How a nanobody meets bacterial cytidine deaminase, one substitution at a time

The target is a cytidine deaminase from bacteria, an enzyme that converts cytidine to uridine; the chain used here may be only one domain of it. The binder is a nanobody, a single antibody domain that reaches its target mainly through three loops, CDR1, CDR2 and CDR3.

Target sequence: MEVDQALVDSIIAFIARRFPGDESEGAAGMYTASGRLILSTAPDTLNDAVSLCHETGCLCEAYTLDDPVTASACVYREATDRYVILAPCGVCQERLFLYGPDVSIAVARKDDPTEWTKVKLGELQPHYWRGALE
Starting nanobody: EVQLVESGGGLVQPGGSLRLSCAASGGTSSRKIMGWFRQAPGKEREFVAAIDTYSGVTAYADSVKGRFTISADNSKNTAYLQMNSLKPEDTAVYYCAKKRKFGRYDWGQGTLVTVSS

The two are predicted to dock like this:
Amino acid sequence: MEVDQALVDSIIAFIARRFPGDESEGAAGMYTASGRLILSTAPDTLNDAVSLCHETGCLCEAYTLDDPVTASACVYREATDRYVILAPCGVCQERLFLYGPDVSIAVARKDDPTEWTKVKLGELQPHYWRGALE
Amino acid sequence: EVQLVESGGGLVQPGGSLRLSCAASGGTSSRKIMGWFRQAPGKEREFVAAIDTYSGVTAYADSVKGRFTISADNSKNTAYLQMNSLKPEDTAVYYCAKKRKFGRYDWGQGTLVTVSS
């Protein structure tokens, strides 16, 4: 499955349910090869060195289920009723690469971060570090 | 929007004590990282103390260890800074902060602490 608006909307709904106030919080959602939707969020940490991406729970659950990730999106509630799309950070891009360069990823539109376009994971890593070892 | 209101600042003699409070309001979660920063005139804002309000784990700047204690009362959505053995060097505006994602903070407006004879 590829990223679609239903995935993004499911993440937004999850943020609203889990965090019923209007504080800034985020979550990730992933589709798997069997057609599952997995949702996860992550806590703030006192020590930034041990922070977790919103995607971490999804990645671990997909592995536990032996059900590969095919699509991923991350959404952040920046303010009341304002949800922005975040591309995966470098750590999460490396972890997602466990599922290959064809994983469908939502990225923010350059002119409007509340809207998104889809890319393949490999497009975010045009100079992937292992390329020198091939 | 999260709003942070500090109170408890004032004038105190060296060796004295003050207790600062920071009440958080707005769409707050049940768990947060709260802290205090301070800014002396002509200096940059510096970290003082932080607490994870769920676990109670704390962190302190070296300059205040053993003298300051941060705590939280989750039923009141309030963080406290007990400042003992105050020195003139502790004179600053003290800002309450709530940690956000991506290294950002929500800030209070500050409360002035003056330590002088």

Residues are numbered sequentially along each chain, not by an antibody scheme. Every structure and every outcome below is computed, not measured.

The site on the target is mostly loop. One stretch runs from Phe19 to Ser24 and includes the acidic Asp22 and Glu23. Another runs from Ala42 to Leu46, with Asp44 in the middle and Asp48 just beyond. Tyr76 and Leu86, on strands, add an aromatic and greasy patch. The site thus offers negative charge beside small hydrophobic surfaces.

In the starting model, the nanobody's CDR3 supplies positive charge: Lys99 pairs with target Asp48 and Lys101 with target Asp44, while Arg100 hydrogen-bonds to target Ser24. Phe102 rests against target Tyr76 and Leu86. In CDR1, Ile33 sits against target Asp44, Thr45 and Leu46, and the backbone of Ser29 bonds to target Glu23. Val57 in CDR2 touches target Leu46. This design is the first reference, and each mutant is compared with the reference of its moment.

What happens if the CDR3 lysine facing target Asp48 becomes a leucine, K99L?

Result: The mutant ranks far worse, and the reference stays. Lys99 makes a salt bridge with target Asp48 and a side-chain hydrogen bond to the backbone of Thr45. With Leu99 the model no longer places the binder reliably, so new contacts cannot be read. The likely reason is that leucine has no charge to offer an aspartate.

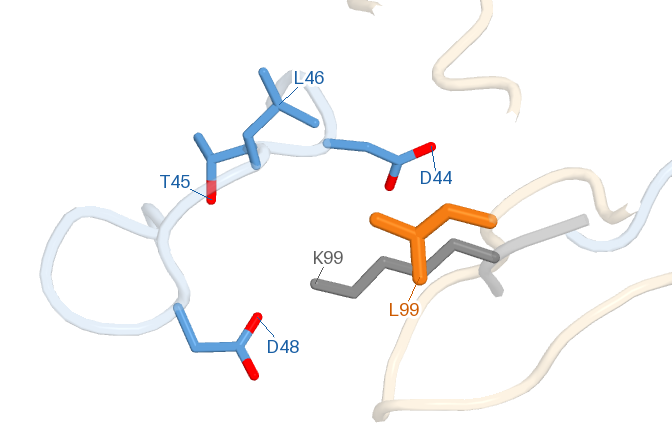
Close-up of K99L with target residues Asp44, Thr45, Leu46 and Asp48; the old side chain is gray, the new one orange and the target blue. In every panel, a dashed line is a polar contact in that particular model; the text follows the consensus of the predictions, so the two can differ.

Can CDR1 and CDR2 be rebuilt together, with S29K, R31W, I33A and T53R?

Result: This mutant is strongly disfavored by the calculation, and the reference stays. Before the change, the Ser29 backbone bonds to target Glu23, Arg31 lies loosely near Pro43 and Asp44, Ile33 covers Asp44, Thr45 and Leu46, and Thr53 has no lasting contact. Afterwards no dependable placement remains. Shrinking Ile33 to alanine may contribute, but four substitutions arrive together and none can be singled out.

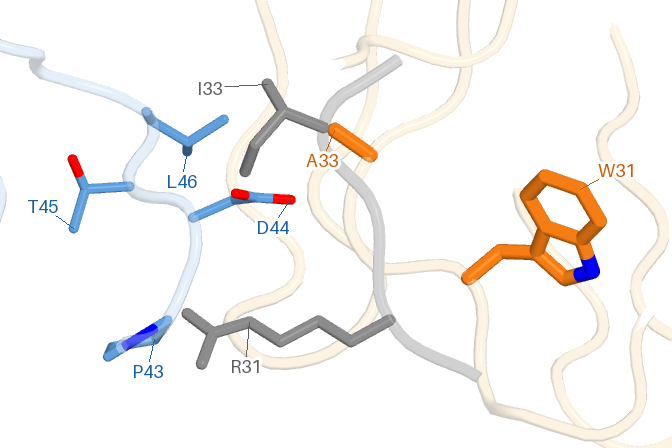
Close-up of I33A and R31W with target residues Pro43, Asp44, Thr45 and Leu46.

What does a large aromatic do in CDR1 where the reference has only a glycine, G27W?

Result: The mutant ranks better and becomes the new reference, carrying Trp27 forward. Gly27 has only slight contact with target Asp22 and Glu23, whereas Trp27 lies firmly against Glu23. Nearby, Val2 now touches Asp22, and Thr28 reaches Pro20 and hydrogen-bonds to Glu23 through its side chain. A plausible reading is that the bulk of tryptophan fills space that glycine leaves empty.

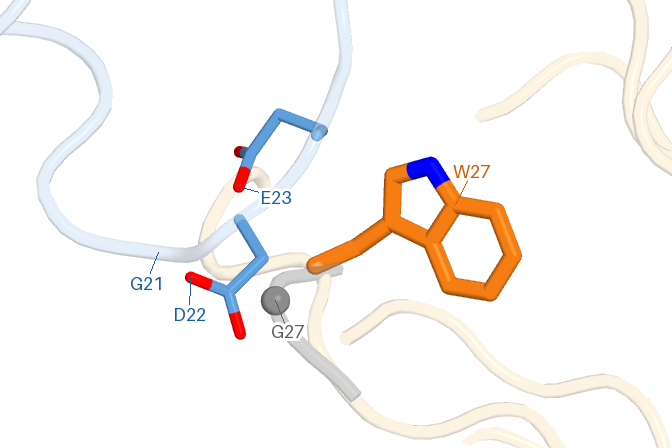
Close-up of G27W with target residues Gly21, Asp22 and Glu23.

Does a ring help at the CDR2 edge near target Leu46, T58H?

Result: The calculation sees practically no difference, so the reference keeps Thr58. Both threonine and histidine only graze Leu46. The model also loses a hydrogen bond from the Arg31 side chain to the backbone of target Asp44, yet the ranking hardly moves. Position 58 probably sits too far out for its side chain to matter much.

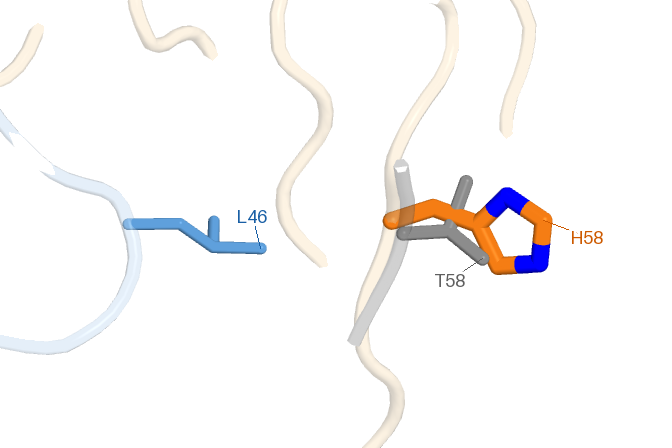
Close-up of T58H with target residue Leu46.

How does the interface respond to S29V, I33A, R100Q and F102H, two changes in CDR1 and two in CDR3?

Result: A large predicted loss, and the reference stands. There, the Ser29 backbone bonds to target Glu23, Ile33 covers Asp44, Thr45 and Leu46, Arg100 hydrogen-bonds to Tyr76, and Phe102 lies on Tyr76 and Leu86. The mutant has no trustworthy placement. It gives up a positive charge and two hydrophobic side chains, which may well hurt, but the shares of the four cannot be separated.

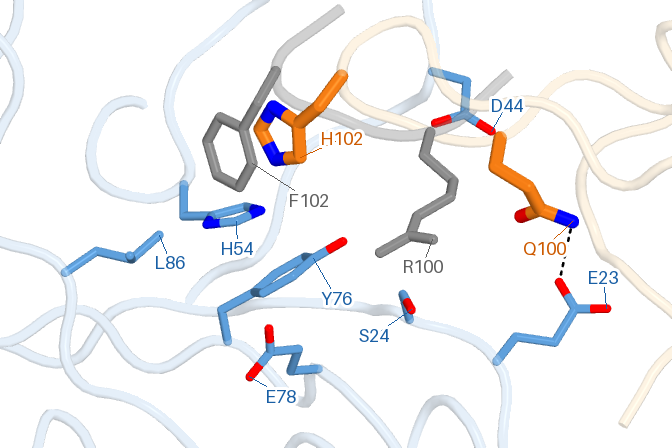
Close-up of F102H and R100Q with target residues Glu23, Ser24, Asp44, His54, Tyr76, Glu78 and Leu86.

Is leucine, an isomer of isoleucine, an equal substitute in CDR1, I33L?

Result: The mutant ranks worse, and Ile33 remains in the reference. Leu33 touches the same target residues as before, Asp44, Thr45 and Leu46, and Lys101 even picks up a contact with His54. The contact list therefore does not explain the loss. Perhaps the different branching of leucine fits this spot less well.

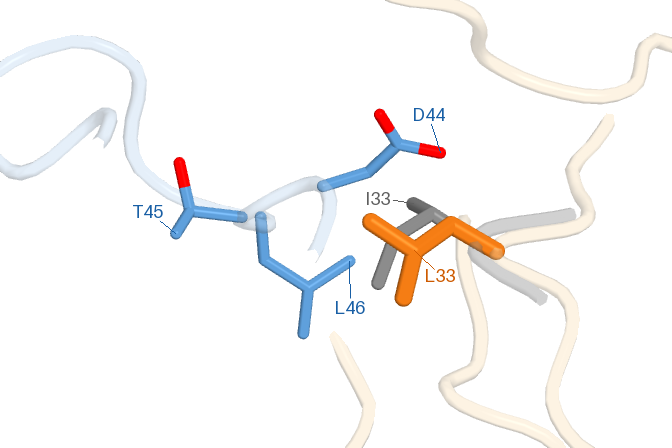
Close-up of I33L with target residues Asp44, Thr45 and Leu46.

Could a lysine at the same CDR1 position exploit the nearby target Asp44, I33K?

Result: The mutant is heavily disfavored by the calculation, and the reference is unchanged. Ile33 covers Asp44, Thr45 and Leu46, while Lys33 leaves the model without a dependable arrangement to inspect. An acidic neighbor is evidently not enough here; a likely reason is that a charged side chain replaces a greasy one beside Leu46.

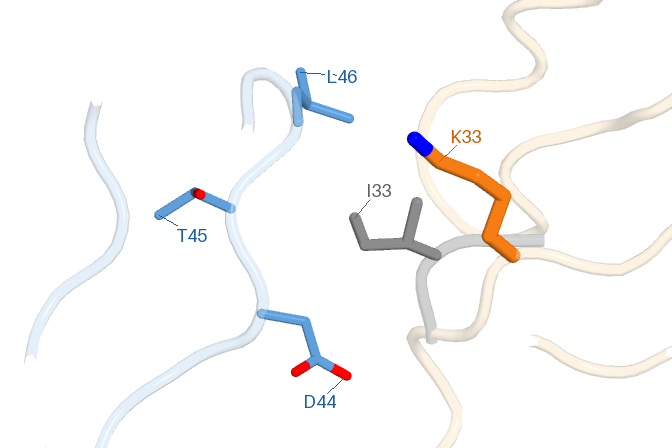
Close-up of I33K with target residues Asp44, Thr45 and Leu46.

What if CDR1 gains and reshuffles charge while CDR2 changes its hydrophobics, S29R, R31K, I51L and V57I?

Result: A predicted loss; the reference stays. Arg29 forms salt bridges with target Glu25 and Asp44, but the Ser29 backbone bond to Glu23 is gone. Lys31 only skims Pro43 and Asp44, where Arg31 had bonded to the Asp44 backbone. Leu51 loses a faint touch on Leu46, and Ile57 keeps the contact Val57 had. Elsewhere, Lys101 gains contact with Asp44 and Thr28 loses Gly21. The new charge pairs apparently do not repay the losses, though no single substitution can be blamed.

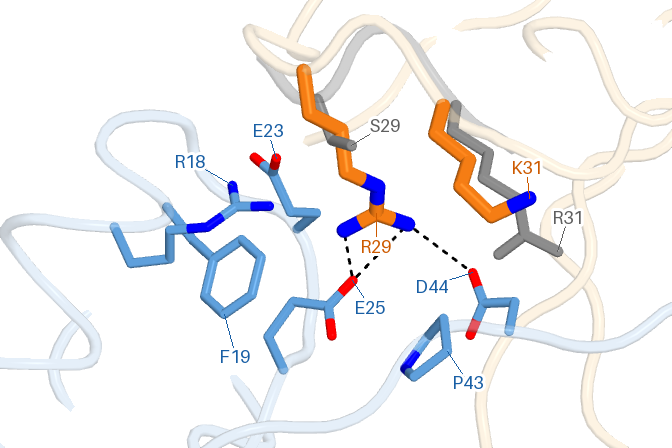
Close-up of S29R and R31K with target residues Arg18, Phe19, Glu23, Glu25, Pro43 and Asp44.

Does trimming one methyl group from CDR1 matter, T28S?

Result: This mutant is favored by the calculation and becomes the reference, which now carries Trp27 and Ser28. Thr28 touches target Pro20 and Gly21 and bonds to Glu23 through both backbone and side chain. Ser28 keeps both bonds and the Pro20 contact, and gives up only Gly21. The contacts do not show where the gain comes from; serine may simply keep the hydroxyl with less bulk.

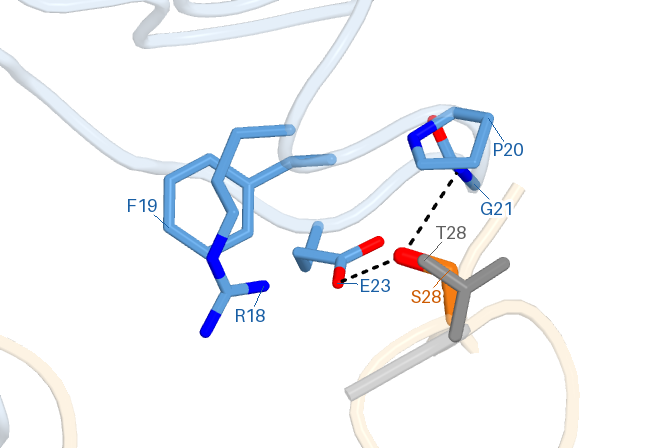
Close-up of T28S with target residues Arg18, Phe19, Pro20, Gly21 and Glu23.

With CDR1 altered at two positions, is leucine now acceptable at position 33, I33L?

Result: It again ranks worse, and Ile33 stays. Leu33 still meets target Asp44, Thr45 and Leu46, as Ile33 does. The one recorded change lies elsewhere, where Lys101 loses its contact with Ala42. As before, side-chain shape is a reasonable guess, not something the contacts prove.

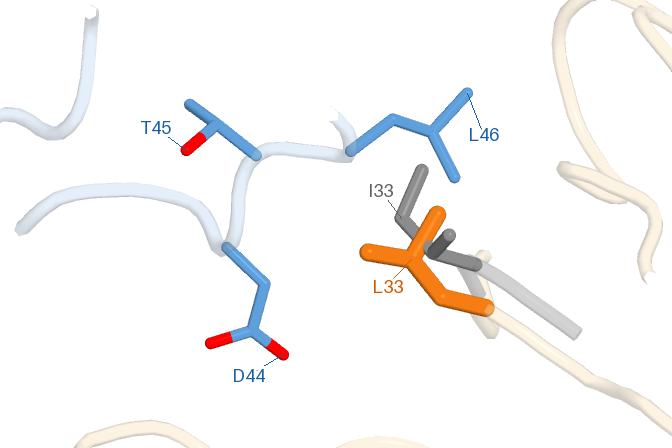
Close-up of I33L, in the later reference, with target residues Asp44, Thr45 and Leu46.

Can an aromatic replace the CDR3 lysine that faces target Asp44, K101F?

Result: The predicted loss is large, and the reference keeps Lys101. This lysine has a salt bridge with Asp44, a side-chain bond to the backbone of Ala42, contact with Ala42 and a backbone bond to Asp44. Phe101 drops all of these and lies against His54 and Tyr76 instead. The new aromatic contacts probably cannot stand in for a lost positive charge beside an aspartate.

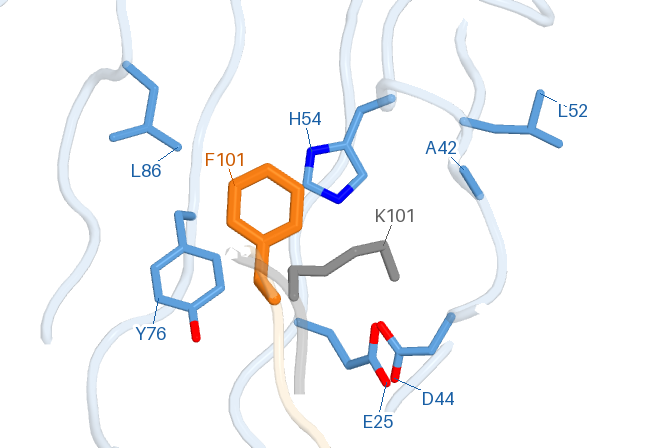
Close-up of K101F with target residues Glu25, Ala42, Asp44, Leu52, His54, Tyr76 and Leu86.

What do Y54G and V57S in CDR2 do when combined with R100K and F102W in CDR3?

Result: The mutant ranks better and all four substitutions enter the reference. Position 54 has no steady target contact before or after. Ser57 makes only faint contact with Leu46, less than Val57 did. Lys100 loses the hydrogen bonds Arg100 made to Ser24 and Tyr76, staying only loosely near them and Asp44. Trp102 keeps Tyr76 and Leu86 and adds His54. The larger aromatic surface may outweigh what is lost, but the four are not tested apart.

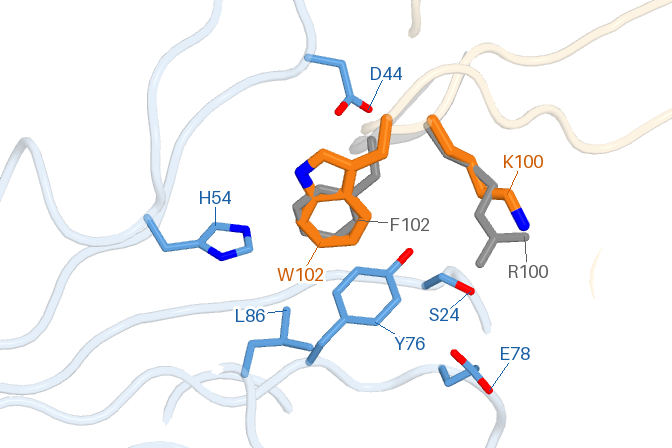
Close-up of F102W and R100K with target residues Ser24, Asp44, His54, Tyr76, Glu78 and Leu86.

Would a bigger, aromatic side chain suit CDR1 position 33, I33F?

Result: It ranks far worse, so Ile33 stays. Phe33 touches the same three target residues, Asp44, Thr45 and Leu46. Around it, the lysines rearrange: Lys98 loses its salt bridge with Asp44, Lys99 its bond to the Leu46 backbone and Lys101 its bond to the Pro43 backbone, while Lys101 gains contacts with Glu25, Asp44 and His54. Phenylalanine may be too large to leave the neighboring lysines undisturbed.

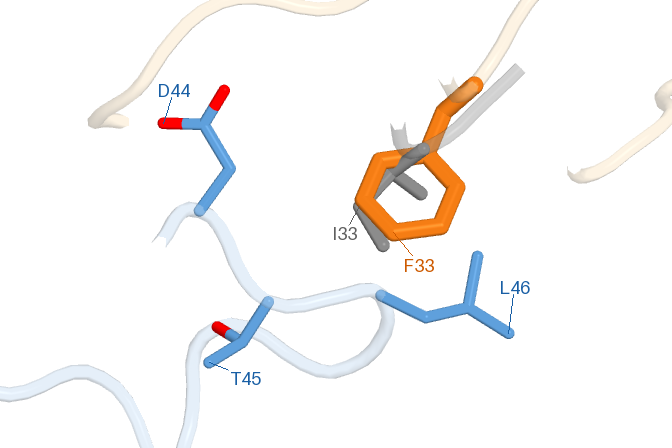
Close-up of I33F with target residues Asp44, Thr45 and Leu46.

Does it matter if CDR3 position 100 returns from lysine to arginine, K100R?

Result: The two are nearly level, and the reference keeps Lys100. Lysine sits loosely by target Ser24, Asp44 and Tyr76; Arg100 forms a hydrogen bond to Tyr76, yet earns no clear advantage. Both side chains carry a positive charge, which may be why they are interchangeable.

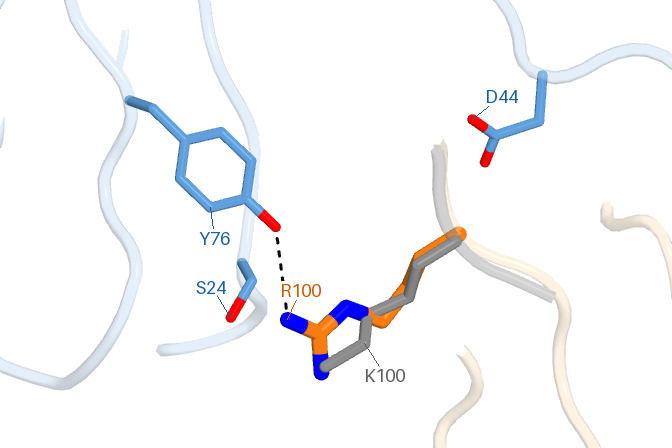
Close-up of K100R with target residues Ser24, Asp44 and Tyr76.

Can more grease in CDR2 make better use of target Leu46, A59I?

Result: The ranking stays about where it was, and Ala59 is kept. Alanine only brushes Leu46, while Ile59 rests properly against it. The added contact brings no clear predicted gain, perhaps because it lies at the margin of the interface.

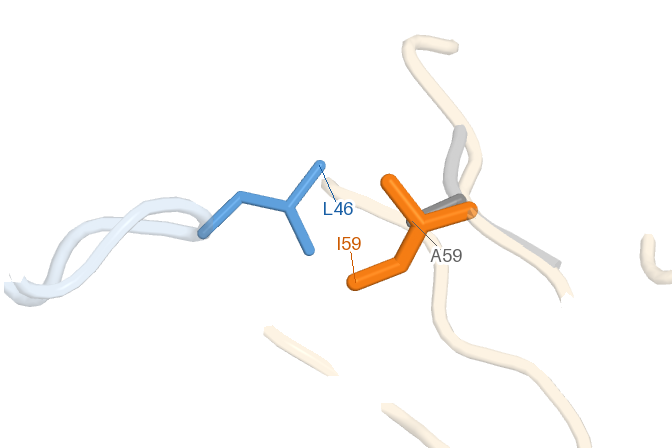
Close-up of A59I with target residue Leu46.

Is the long, charged CDR1 arginine near target Asp44 needed, or will a serine do, R31S?

Result: The mutant is disfavored by the calculation, and Arg31 stays. The arginine side chain bonds to the Asp44 backbone; Ser31 has no steady target contact. Ser28 gains a side-chain bond to the Gly21 backbone, but this does not make up the difference. Serine is probably too short to replace arginine here.

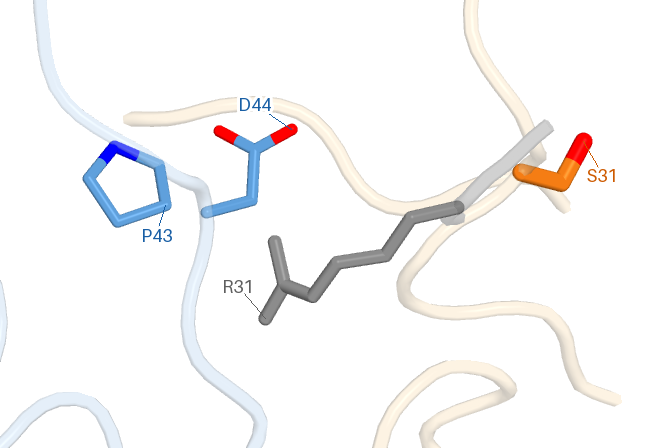
Close-up of R31S with target residues Pro43 and Asp44.

The final reference carries G27W, T28S, Y54G, V57S, R100K and F102W, and is predicted to be far better than the starting design.

Final nanobody: EVQLVESGGGLVQPGGSLRLSCAASGWSSSRKIMGWFRQAPGKEREFVAAIDTGSGSTAYADSVKGRFTISADNSKNTAYLQMNSLKPEDTAVYYCAKKKKWGRYDWGQGTLVTVSS

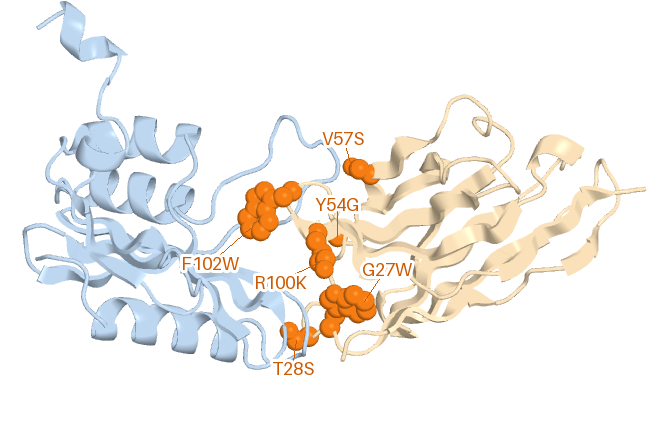
The whole final complex, with the target pale blue, the binder pale orange and the side chains that differ from the start shown as orange spheres.

What does this target want from a binder? The predictions favor positive charge in CDR3 facing the target's acidic loop: Lys99 toward Asp48 and Lys101 toward Asp44, where the hydrophobic replacements tested fare far worse. Position 100 accepts lysine or arginine alike. At position 102 a large aromatic against His54, Tyr76 and Leu86 looks suitable, though tryptophan is tested only in company.

In CDR1, the predictions favor tryptophan at 27 and serine at 28, beside target Pro20 and Glu23, and arginine at 31 over serine. Position 33 wants isoleucine: leucine is worse, and lysine and phenylalanine are far worse, even though leucine and phenylalanine keep the same contacts. Alanine there appears only in failing combinations. In CDR2, positions 58 and 59 tolerate change without clear benefit, so they are poor places to seek improvement.

The things to avoid are removing the CDR3 lysines, disturbing Ile33, and assuming that an extra contact means a better design. Whether any of these nanobodies truly binds remains to be tested.